# A nanobody interface with ribulose-bisphosphate carboxylase

The target was a protein annotated as ribulose-bisphosphate carboxylase from Ochrophyta, possibly a single domain of it.

Target sequence: MPLVKLFAQKTLSKPINLSSLQSKLCAIWNTKPNTTKLILTRVDDWTDESFQEDVYVDIRAYGKPERTREMVLDGMNKVQDAFKTEGLIANVRLETYEGERYFHVPPKET

Starting nanobody (VHH) sequence: QVKLEESGGGLVQAGGSLRLSCAASGSLDGIYAMGWFRQAPGKEREFVADITIKDDKTYYADSVKGRFTIYRDNYKNTVYLQMNSLKPEDTAVYYCNAAGLFTRDDYWGQGTQVTVSS

Predicted structure:
Amino acid sequence: MPLVKLFAQKTLSKPINLSSLQSKLCAIWNTKPNTTKLILTRVDDWTDESFQEDVYVDIRAYGKPERTREMVLDGMNKVQDAFKTEGLIANVRLETYEGERYFHVPPKET
Amino acid sequence: QVKLEESGGGLVQAGGSLRLSCAASGSLDGIYAMGWFRQAPGKEREFVADITIKDDKTYYADSVKGRFTIYRDNYKNTVYLQMNSLKPEDTAVYYCNAAGLFTRDDYWGQGTQVTVSS
Repeated sequence: MPLVKLFAQKTLSKPINLSSLQSKLCAIWNTKPNTTKLILTRVDDWTDESFQEDVYVDIRAYGKPERTREMVLDGMNKVQDAFKTEGLIANVRLETYEGERYFHVPPKET
Repeated sequence: QVKLEESGGGLVQAGGSLRLSCAASGSLDGIYAMGWFRQAPGKEREFVADITIKDDKTYYADSVKGRFTIYRDNYKNTVYLQMNSLKPEDTAVYYCNAAGLFTRDDYWGQGTQVTVSS
């Protein structure tokens, strides 16, 4: 399941609808709704970059060496476009992991 | 679960053409793209072509651009690879693949042999 971390400055006045964005991202990779986790962190400030953005989007997801760089970049552009339809300029970055290097201990129930 | 069945391989002379077919059955949930990979004896499996299932965007390895064309039927359950101007270097087992973009979904066909004689 992809993890999408969103960083926005506390001064950003534009609304961020996590549920709507989640649905759009799941549609991009053709998965059922709620199969992508979004976490929004509001920050006091960040350093300037060469781009103007409303939201810094950091994605951690399963990857395979067989997927082309071109296909992955086009998918990231679709993510950027989904934010654009919500009125947000997104700076999108992706880091992938291979299955054998990913570990998860789910919450225990009592 | 997706089940993939390839067909269309065979023996052809250099400069000839073949069309590979891959029929998908079952659910495409979690699948972002379908495509073709190939493996020649003693070599690693290599990417040939992909097509995205929602918007039919195509991607090609440099070695096949201009010669191979990937496309889908009107019902989008079958992916074709039209191979023109075949070279002996195209000799390989061709595998159909259906995969997610960021998920573990990754399904492979059994492979079909393509042999290009000089």

The site on the target combined nonpolar residues, including Trp29 and Met71 in helices and Ala61 and Leu94 in strands, with charged ones, including Lys64 and Glu66 in a loop and the helical Asp74 and Lys78. In the starting nanobody, the first complementarity-determining region (CDR1) met target Asn30, CDR2 faced the Met71 helix, and CDR3 reached from Trp29 to Tyr62 and Lys64.

Residues were numbered sequentially along each chain, without an antibody numbering scheme. Each round applied replacements to the working design, the best one up to that point. All structures and outcomes reflected a prediction model's assessment of the interface, and none was measured in a laboratory.

## CDR3 and its neighbouring loops

Round 1 combined p.Gly100Phe and p.Thr103Trp in CDR3, and computed binding went down. Binder Gly100 had only grazed target Arg67, as Thr103 had target Thr31, Tyr62 and Lys64. The variant could not be placed reliably, so a lack of room for the aromatic rings remained only a possibility.

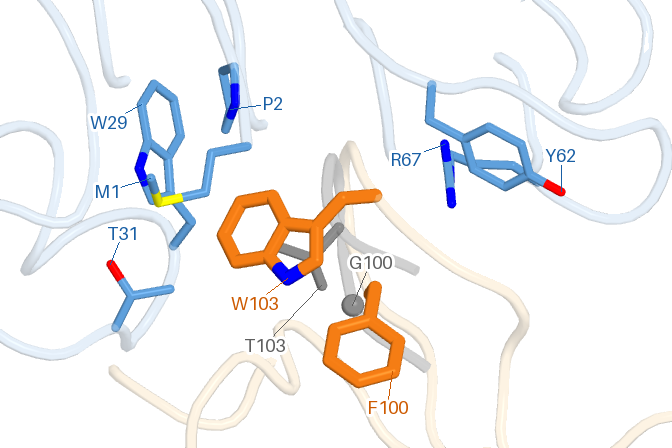
The replacements p.Gly100Phe and p.Thr103Trp, with old side chains in gray, new ones in orange, and target residues including Trp29, Tyr62 and Arg67 in blue. Dashes in these pictures mark polar contacts in a single prediction; the text goes by what most predictions agree on, which may be fewer bonds.

With p.Leu101Glu and p.Arg104Gln in round 2, predicted affinity decreased sharply. In CDR3, Leu101 had rested against target Trp29 and Met71, while Arg104 had lain against target Tyr62. No dependable pose emerged, but burying a carboxylate among nonpolar side chains would plausibly have been costly.

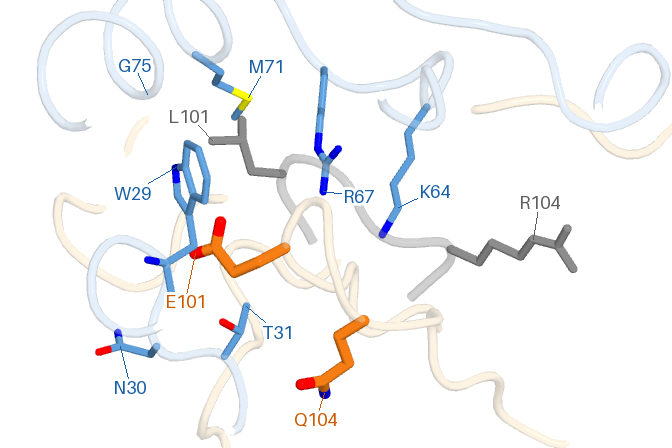
The replacements p.Leu101Glu and p.Arg104Gln with target Trp29, Lys64 and Met71.

Round 3 introduced p.Tyr59Phe in CDR2 with p.Phe102Met and p.Arg104Lys in CDR3; the modelled interface deteriorated greatly. Binder Tyr59 had lain along the Met71 helix, and Phe102 had nestled among target Pro2, Trp29, Ala61 and Leu94. The new contacts were uncertain. Flexible methionine may have substituted poorly for a flat ring, although its effect was not isolated.

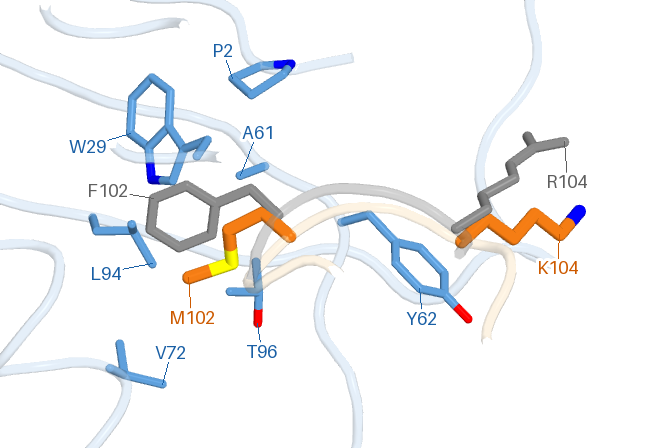
The replacements p.Phe102Met and p.Arg104Lys with target Trp29, Ala61, Tyr62 and Leu94.

Computed binding went down steeply in round 4, which paired p.Gly30Asn in CDR1 with p.Arg104Asp. Binder Gly30 had formed a backbone-to-backbone hydrogen bond with target Asn30, and the Arg104 backbone had bonded to target Lys64. Glycine permits conformations that other residues adopt less readily, so CDR1 may have been distorted, but no trustworthy pose was available to show it.

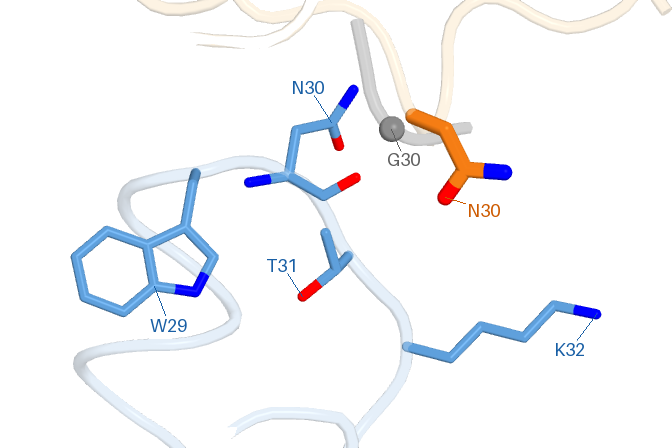
The replacement p.Gly30Asn, superposed on the earlier design's pose, with target Trp29, Asn30 and Thr31.

In round 5, p.Leu101Phe, p.Phe102Asp and p.Asp106Gly, all in CDR3, produced a large decrease in predicted affinity. They enlarged the residue beside target Met71, put a charge where a ring had met nonpolar surface, and removed the carboxylate that had paired with target Lys64. Any of these could have contributed, and the variant's position was unresolved.

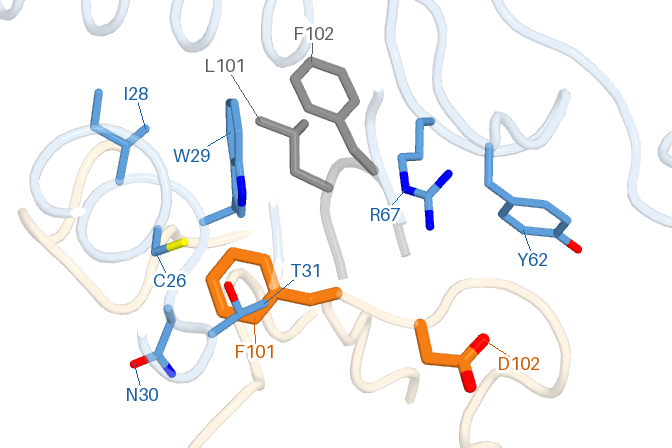
The replacements p.Leu101Phe and p.Phe102Asp, overlaid on the earlier design's pose, with target Ile28, Trp29 and Tyr62.

Round 6 spread p.Gly30Asn, p.Asp56Gly and p.Thr103Asp across the three CDRs, and the modelled interface deteriorated severely. Binder Asp56 had made no consistent contact and Thr103 only marginal ones, whereas Gly30 had bonded to target Asn30. Without a reliable pose, altered loop shape was only a conjecture. The starting sequence remained the working design.

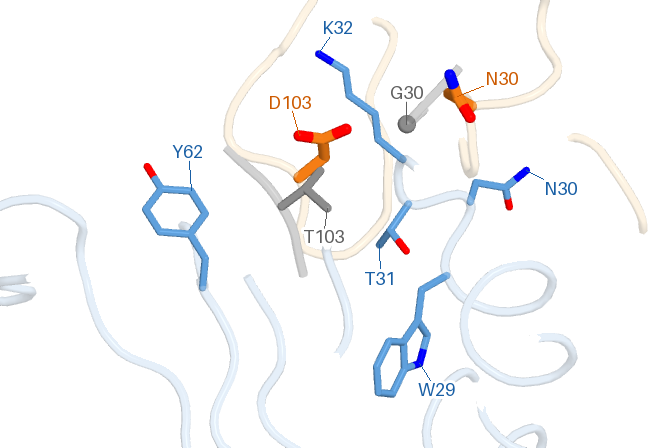
The replacements p.Gly30Asn and p.Thr103Asp with target Asn30, Thr31 and Tyr62.

Round 7 paired p.Asp55Glu in CDR2 with p.Arg104Ser in CDR3, and predicted affinity increased. The longer Glu55 preserved the salt bridge to target Lys78. Ser104 still lay against target Tyr62 but lacked the backbone bond to Lys64. Elsewhere, binder Phe102 gained a backbone-to-backbone hydrogen bond with target Tyr62, and binder Lys57 stopped packing against target Asp74. The smaller serine may have let CDR3 settle against the strand, although neither replacement was tested alone. Both entered the working design.

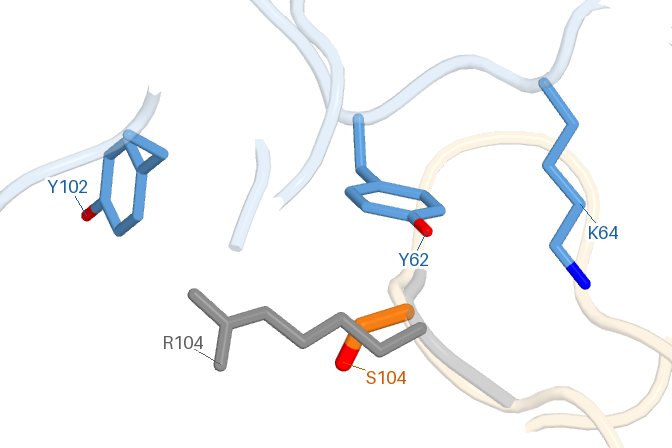
The replacement p.Arg104Ser with target residues Tyr62, Lys64 and Tyr102.

After p.Gly100Gln and p.Asp105Gln in round 8, computed binding went down markedly. In the working design, these CDR3 positions had hydrogen-bonded through their backbones to target Arg67 and Lys64, respectively. The variant had no well-defined placement. As in round 1, a side chain at position 100 may have been hard to accommodate, but a second replacement again confounded the result.

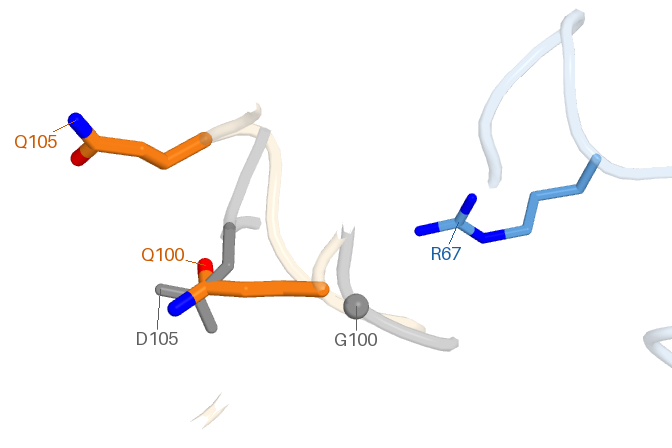
The replacements p.Gly100Gln and p.Asp105Gln with target Arg67.

Round 9 joined p.Leu28Ala in CDR1 to p.Phe102Ile and p.Asp106Tyr in CDR3, and predicted affinity decreased greatly. The binder Leu28 backbone had bonded to target Asn30, Phe102 had contacted target Trp29, Ala61, Val72 and Leu94, and Asp106 had formed a salt bridge with target Lys64. New contacts could not be assigned. Branched isoleucine, though hydrophobic, may have had the wrong shape for the space the ring had filled.

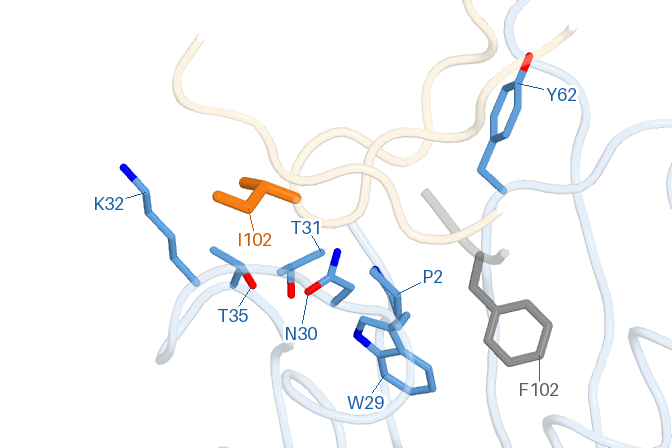
The replacement p.Phe102Ile, superposed on the earlier design's pose, with target Pro2, Trp29 and Tyr62.

## The face of the Met71 helix

The replacements in round 10 were p.Tyr59Ala and p.Leu101Pro, with which the modelled interface deteriorated sharply. Binder Tyr59 had covered target Glu70, Met71 and Asp74, and Leu101 had also met Met71. Alanine offers little surface and proline constrains the backbone, so either might explain the result, though the complex was too uncertain to tell.

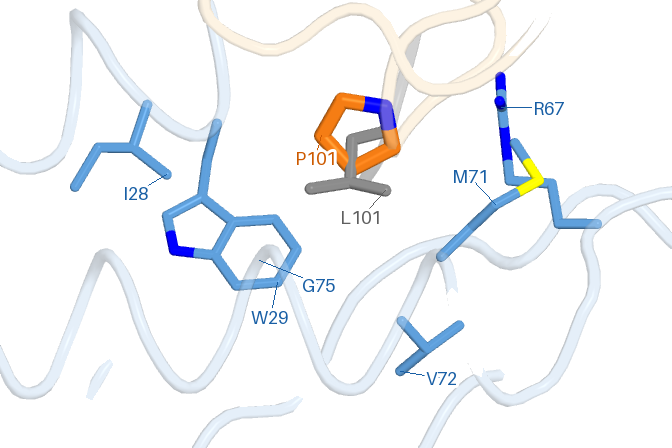
The replacement p.Leu101Pro with target Trp29, Met71 and Val72.

Round 11 tested p.Tyr59Arg in CDR2 with p.Ala99Trp in CDR3; computed binding went down by a wide margin. Arg59 retained contact with target Met71 but lost Glu70 and Asp74. Trp99 also reached Met71, whereas alanine had merely brushed target Lys64 and Arg67. New contacts appeared, including a hydrogen bond from binder Tyr32 to target Asp74, but Tyr32 no longer packed against target Ile28 or Met71, and binder Ala33 also lost Met71. The new arrangement seemed to have displaced better-fitting packing by CDR1.

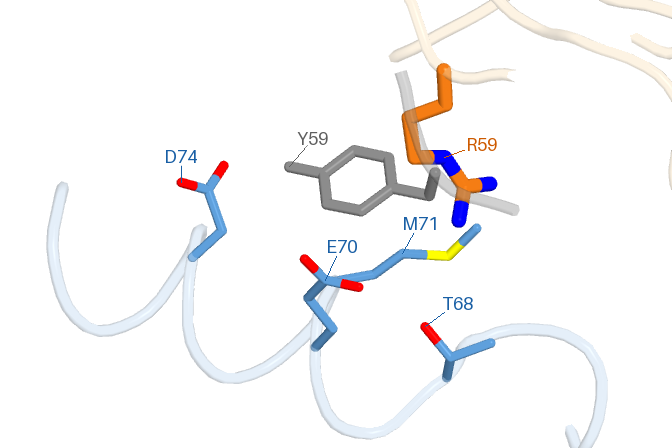
The replacement p.Tyr59Arg with target Glu70, Met71 and Asp74.

Predicted affinity decreased steeply with p.Lys57Tyr and p.Leu101Asn in round 12. The first removed the CDR2 charge that had paired with target Asp74, and the second put a polar amide in place of the leucine beside target Met71. No credible pose resulted. The outcome was consistent with a preference for leucine at 101, although that position never changed alone.

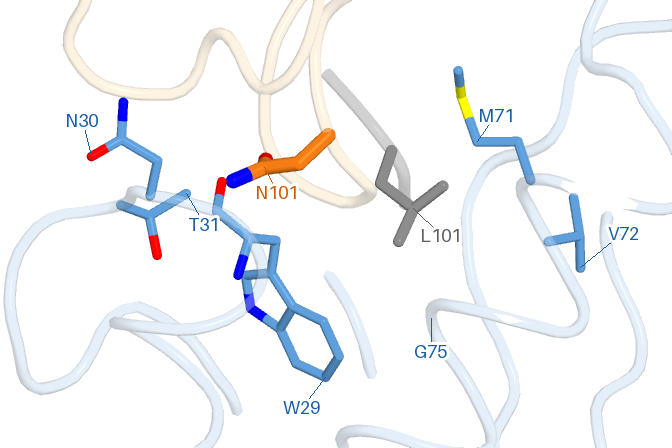
The replacement p.Leu101Asn, overlaid on the earlier design's pose, with target Trp29, Met71 and Val72.

## Contacts around Asn30, Tyr62 and Asp74

In round 13, p.Ile31His in CDR1 accompanied p.Thr103Leu in CDR3, and the modelled interface deteriorated greatly. Binder Ile31 had bonded to target Asn30 through its backbone, while Thr103 had only skimmed target Pro2, Thr31 and Tyr62. These contacts did not explain so large an effect, and the variant could not be positioned with certainty.

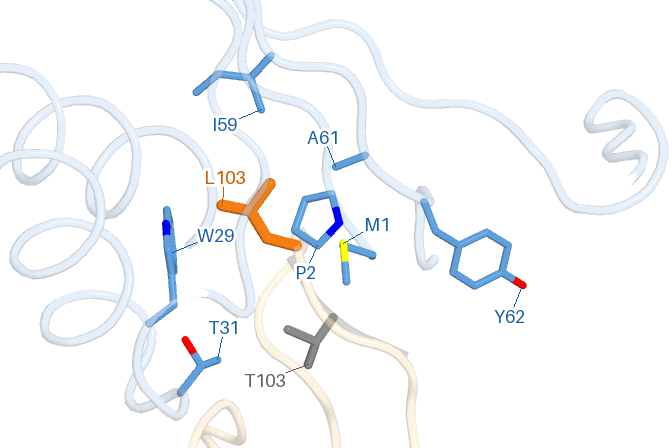
The replacement p.Thr103Leu with target Pro2, Thr31 and Tyr62.

Round 14 combined p.Tyr59Phe with p.Ser104Asp and left computed binding essentially unchanged. Phe59 kept the packing against target Glu70, Met71 and Asp74 but, lacking a hydroxyl, lost the hydrogen bond to Asp74. That target residue instead gained a hydrogen bond from binder Tyr32 and packing from Lys57. Asp104 stayed against target Tyr62, while binder Phe102 gained contact with target Pro2 and lost its backbone bond to Tyr62. Gains and losses may have cancelled, and neither replacement was retained. Their tolerance here suggested that the accompanying replacements had driven the declines in rounds 3 and 4.

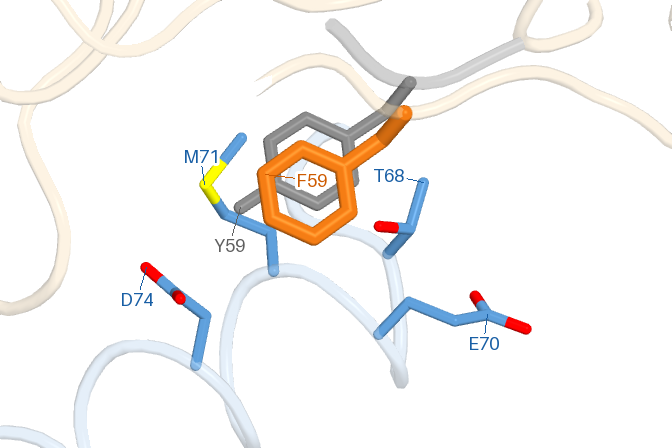
The replacement p.Tyr59Phe with target Thr68, Glu70, Met71 and Asp74.

With p.Ile31Leu, p.Ser104Glu and p.Asp106Ser in round 15, the modelled interface improved. Leu31 maintained the backbone bond to target Asn30, and Glu104 the contact with target Tyr62. Position 106 exchanged its salt bridge with target Lys64 for a serine hydrogen bond to Glu66. Binder Asn97 also came against Glu66, and the Gly100 backbone bonded to Lys64. Removing a negative charge near Glu66 may have eased the approach of CDR3 to this loop, but individual contributions could not be separated. All three replacements were carried forward.

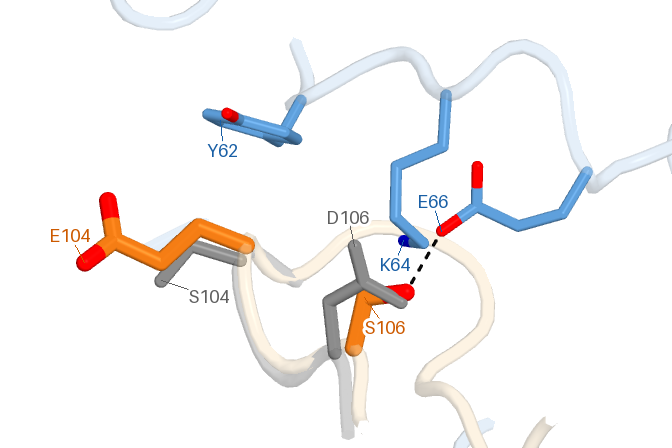
The replacements p.Ser104Glu and p.Asp106Ser with target Tyr62, Lys64 and Glu66.

Round 16 applied the reversion p.Leu31Ile together with p.Tyr59Phe, and computed binding went up. Ile31 kept the backbone bond to target Asn30, and Phe59 again preserved the helix packing without a hydrogen bond to target Asp74. As in round 14, binder Tyr32 bonded to Asp74 and Lys57 packed against it. Binder Thr52 additionally met target Met71, while Phe102 lost target Val72. Because Phe59 had brought no net gain in earlier combinations, any benefit probably depended on the surrounding sequence. Both replacements were kept.

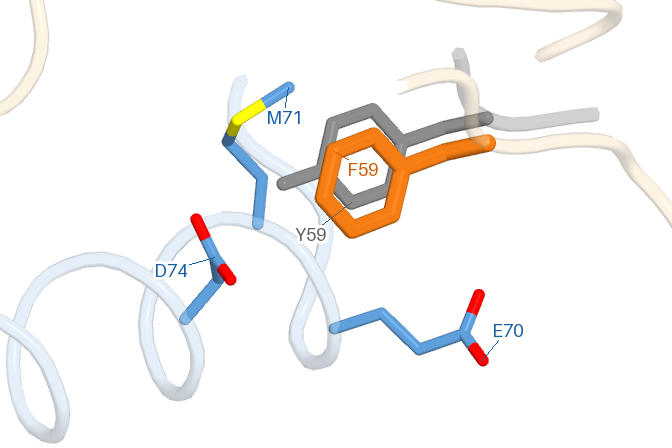
The replacement p.Tyr59Phe with target Glu70, Met71 and Asp74.

## The interface as a whole

The design from round 16 was the best overall, with a predicted affinity far above that of the start and a confidently modelled interface. Its net replacements were p.Asp55Glu, p.Tyr59Phe, p.Arg104Glu and p.Asp106Ser.

Final sequence: QVKLEESGGGLVQAGGSLRLSCAASGSLDGIYAMGWFRQAPGKEREFVADITIKEDKTFYADSVKGRFTIYRDNYKNTVYLQMNSLKPEDTAVYYCNAAGLFTEDSYWGQGTQVTVSS

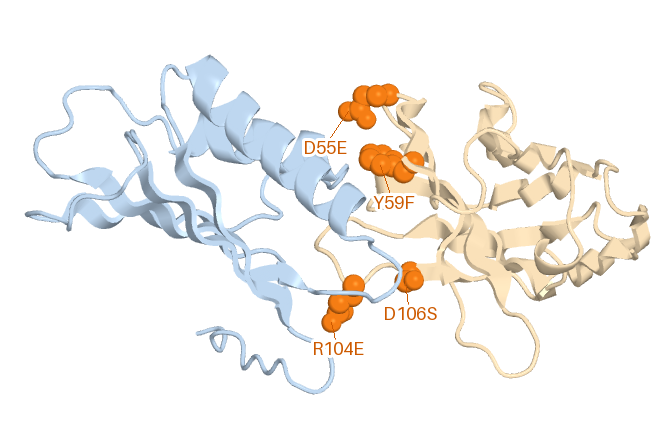
The whole final complex, with the target in pale blue, the binder in pale orange, and side chains that differ from the start as orange spheres.

The predictions favored a hydrophobic centre, with binder Leu101 against target Trp29 and Met71, Phe102 among target Trp29, Ala61 and Leu94, and Tyr32 against target Ile28 and Met71. At binder position 59 they favored an aromatic ring along the helix, with no need for a hydroxyl. Around this centre, the preferred designs kept an acidic residue at 55 for target Lys78, lysine at 57 for target Asp74, and CDR1 backbone bonds to target Asn30. The best also placed a small, neutral hydrogen-bonding residue at 106 beside target Glu66, while position 104 accepted serine, aspartate or glutamate against target Tyr62.

The predictions disfavored variants that replaced binder Leu101 or Phe102, removed the ring at 59, added side chains at Gly30 or Gly100, or put bulk or charge at Thr103. Because every round changed several residues, these preferences were inferred from combinations and were not established for any position alone.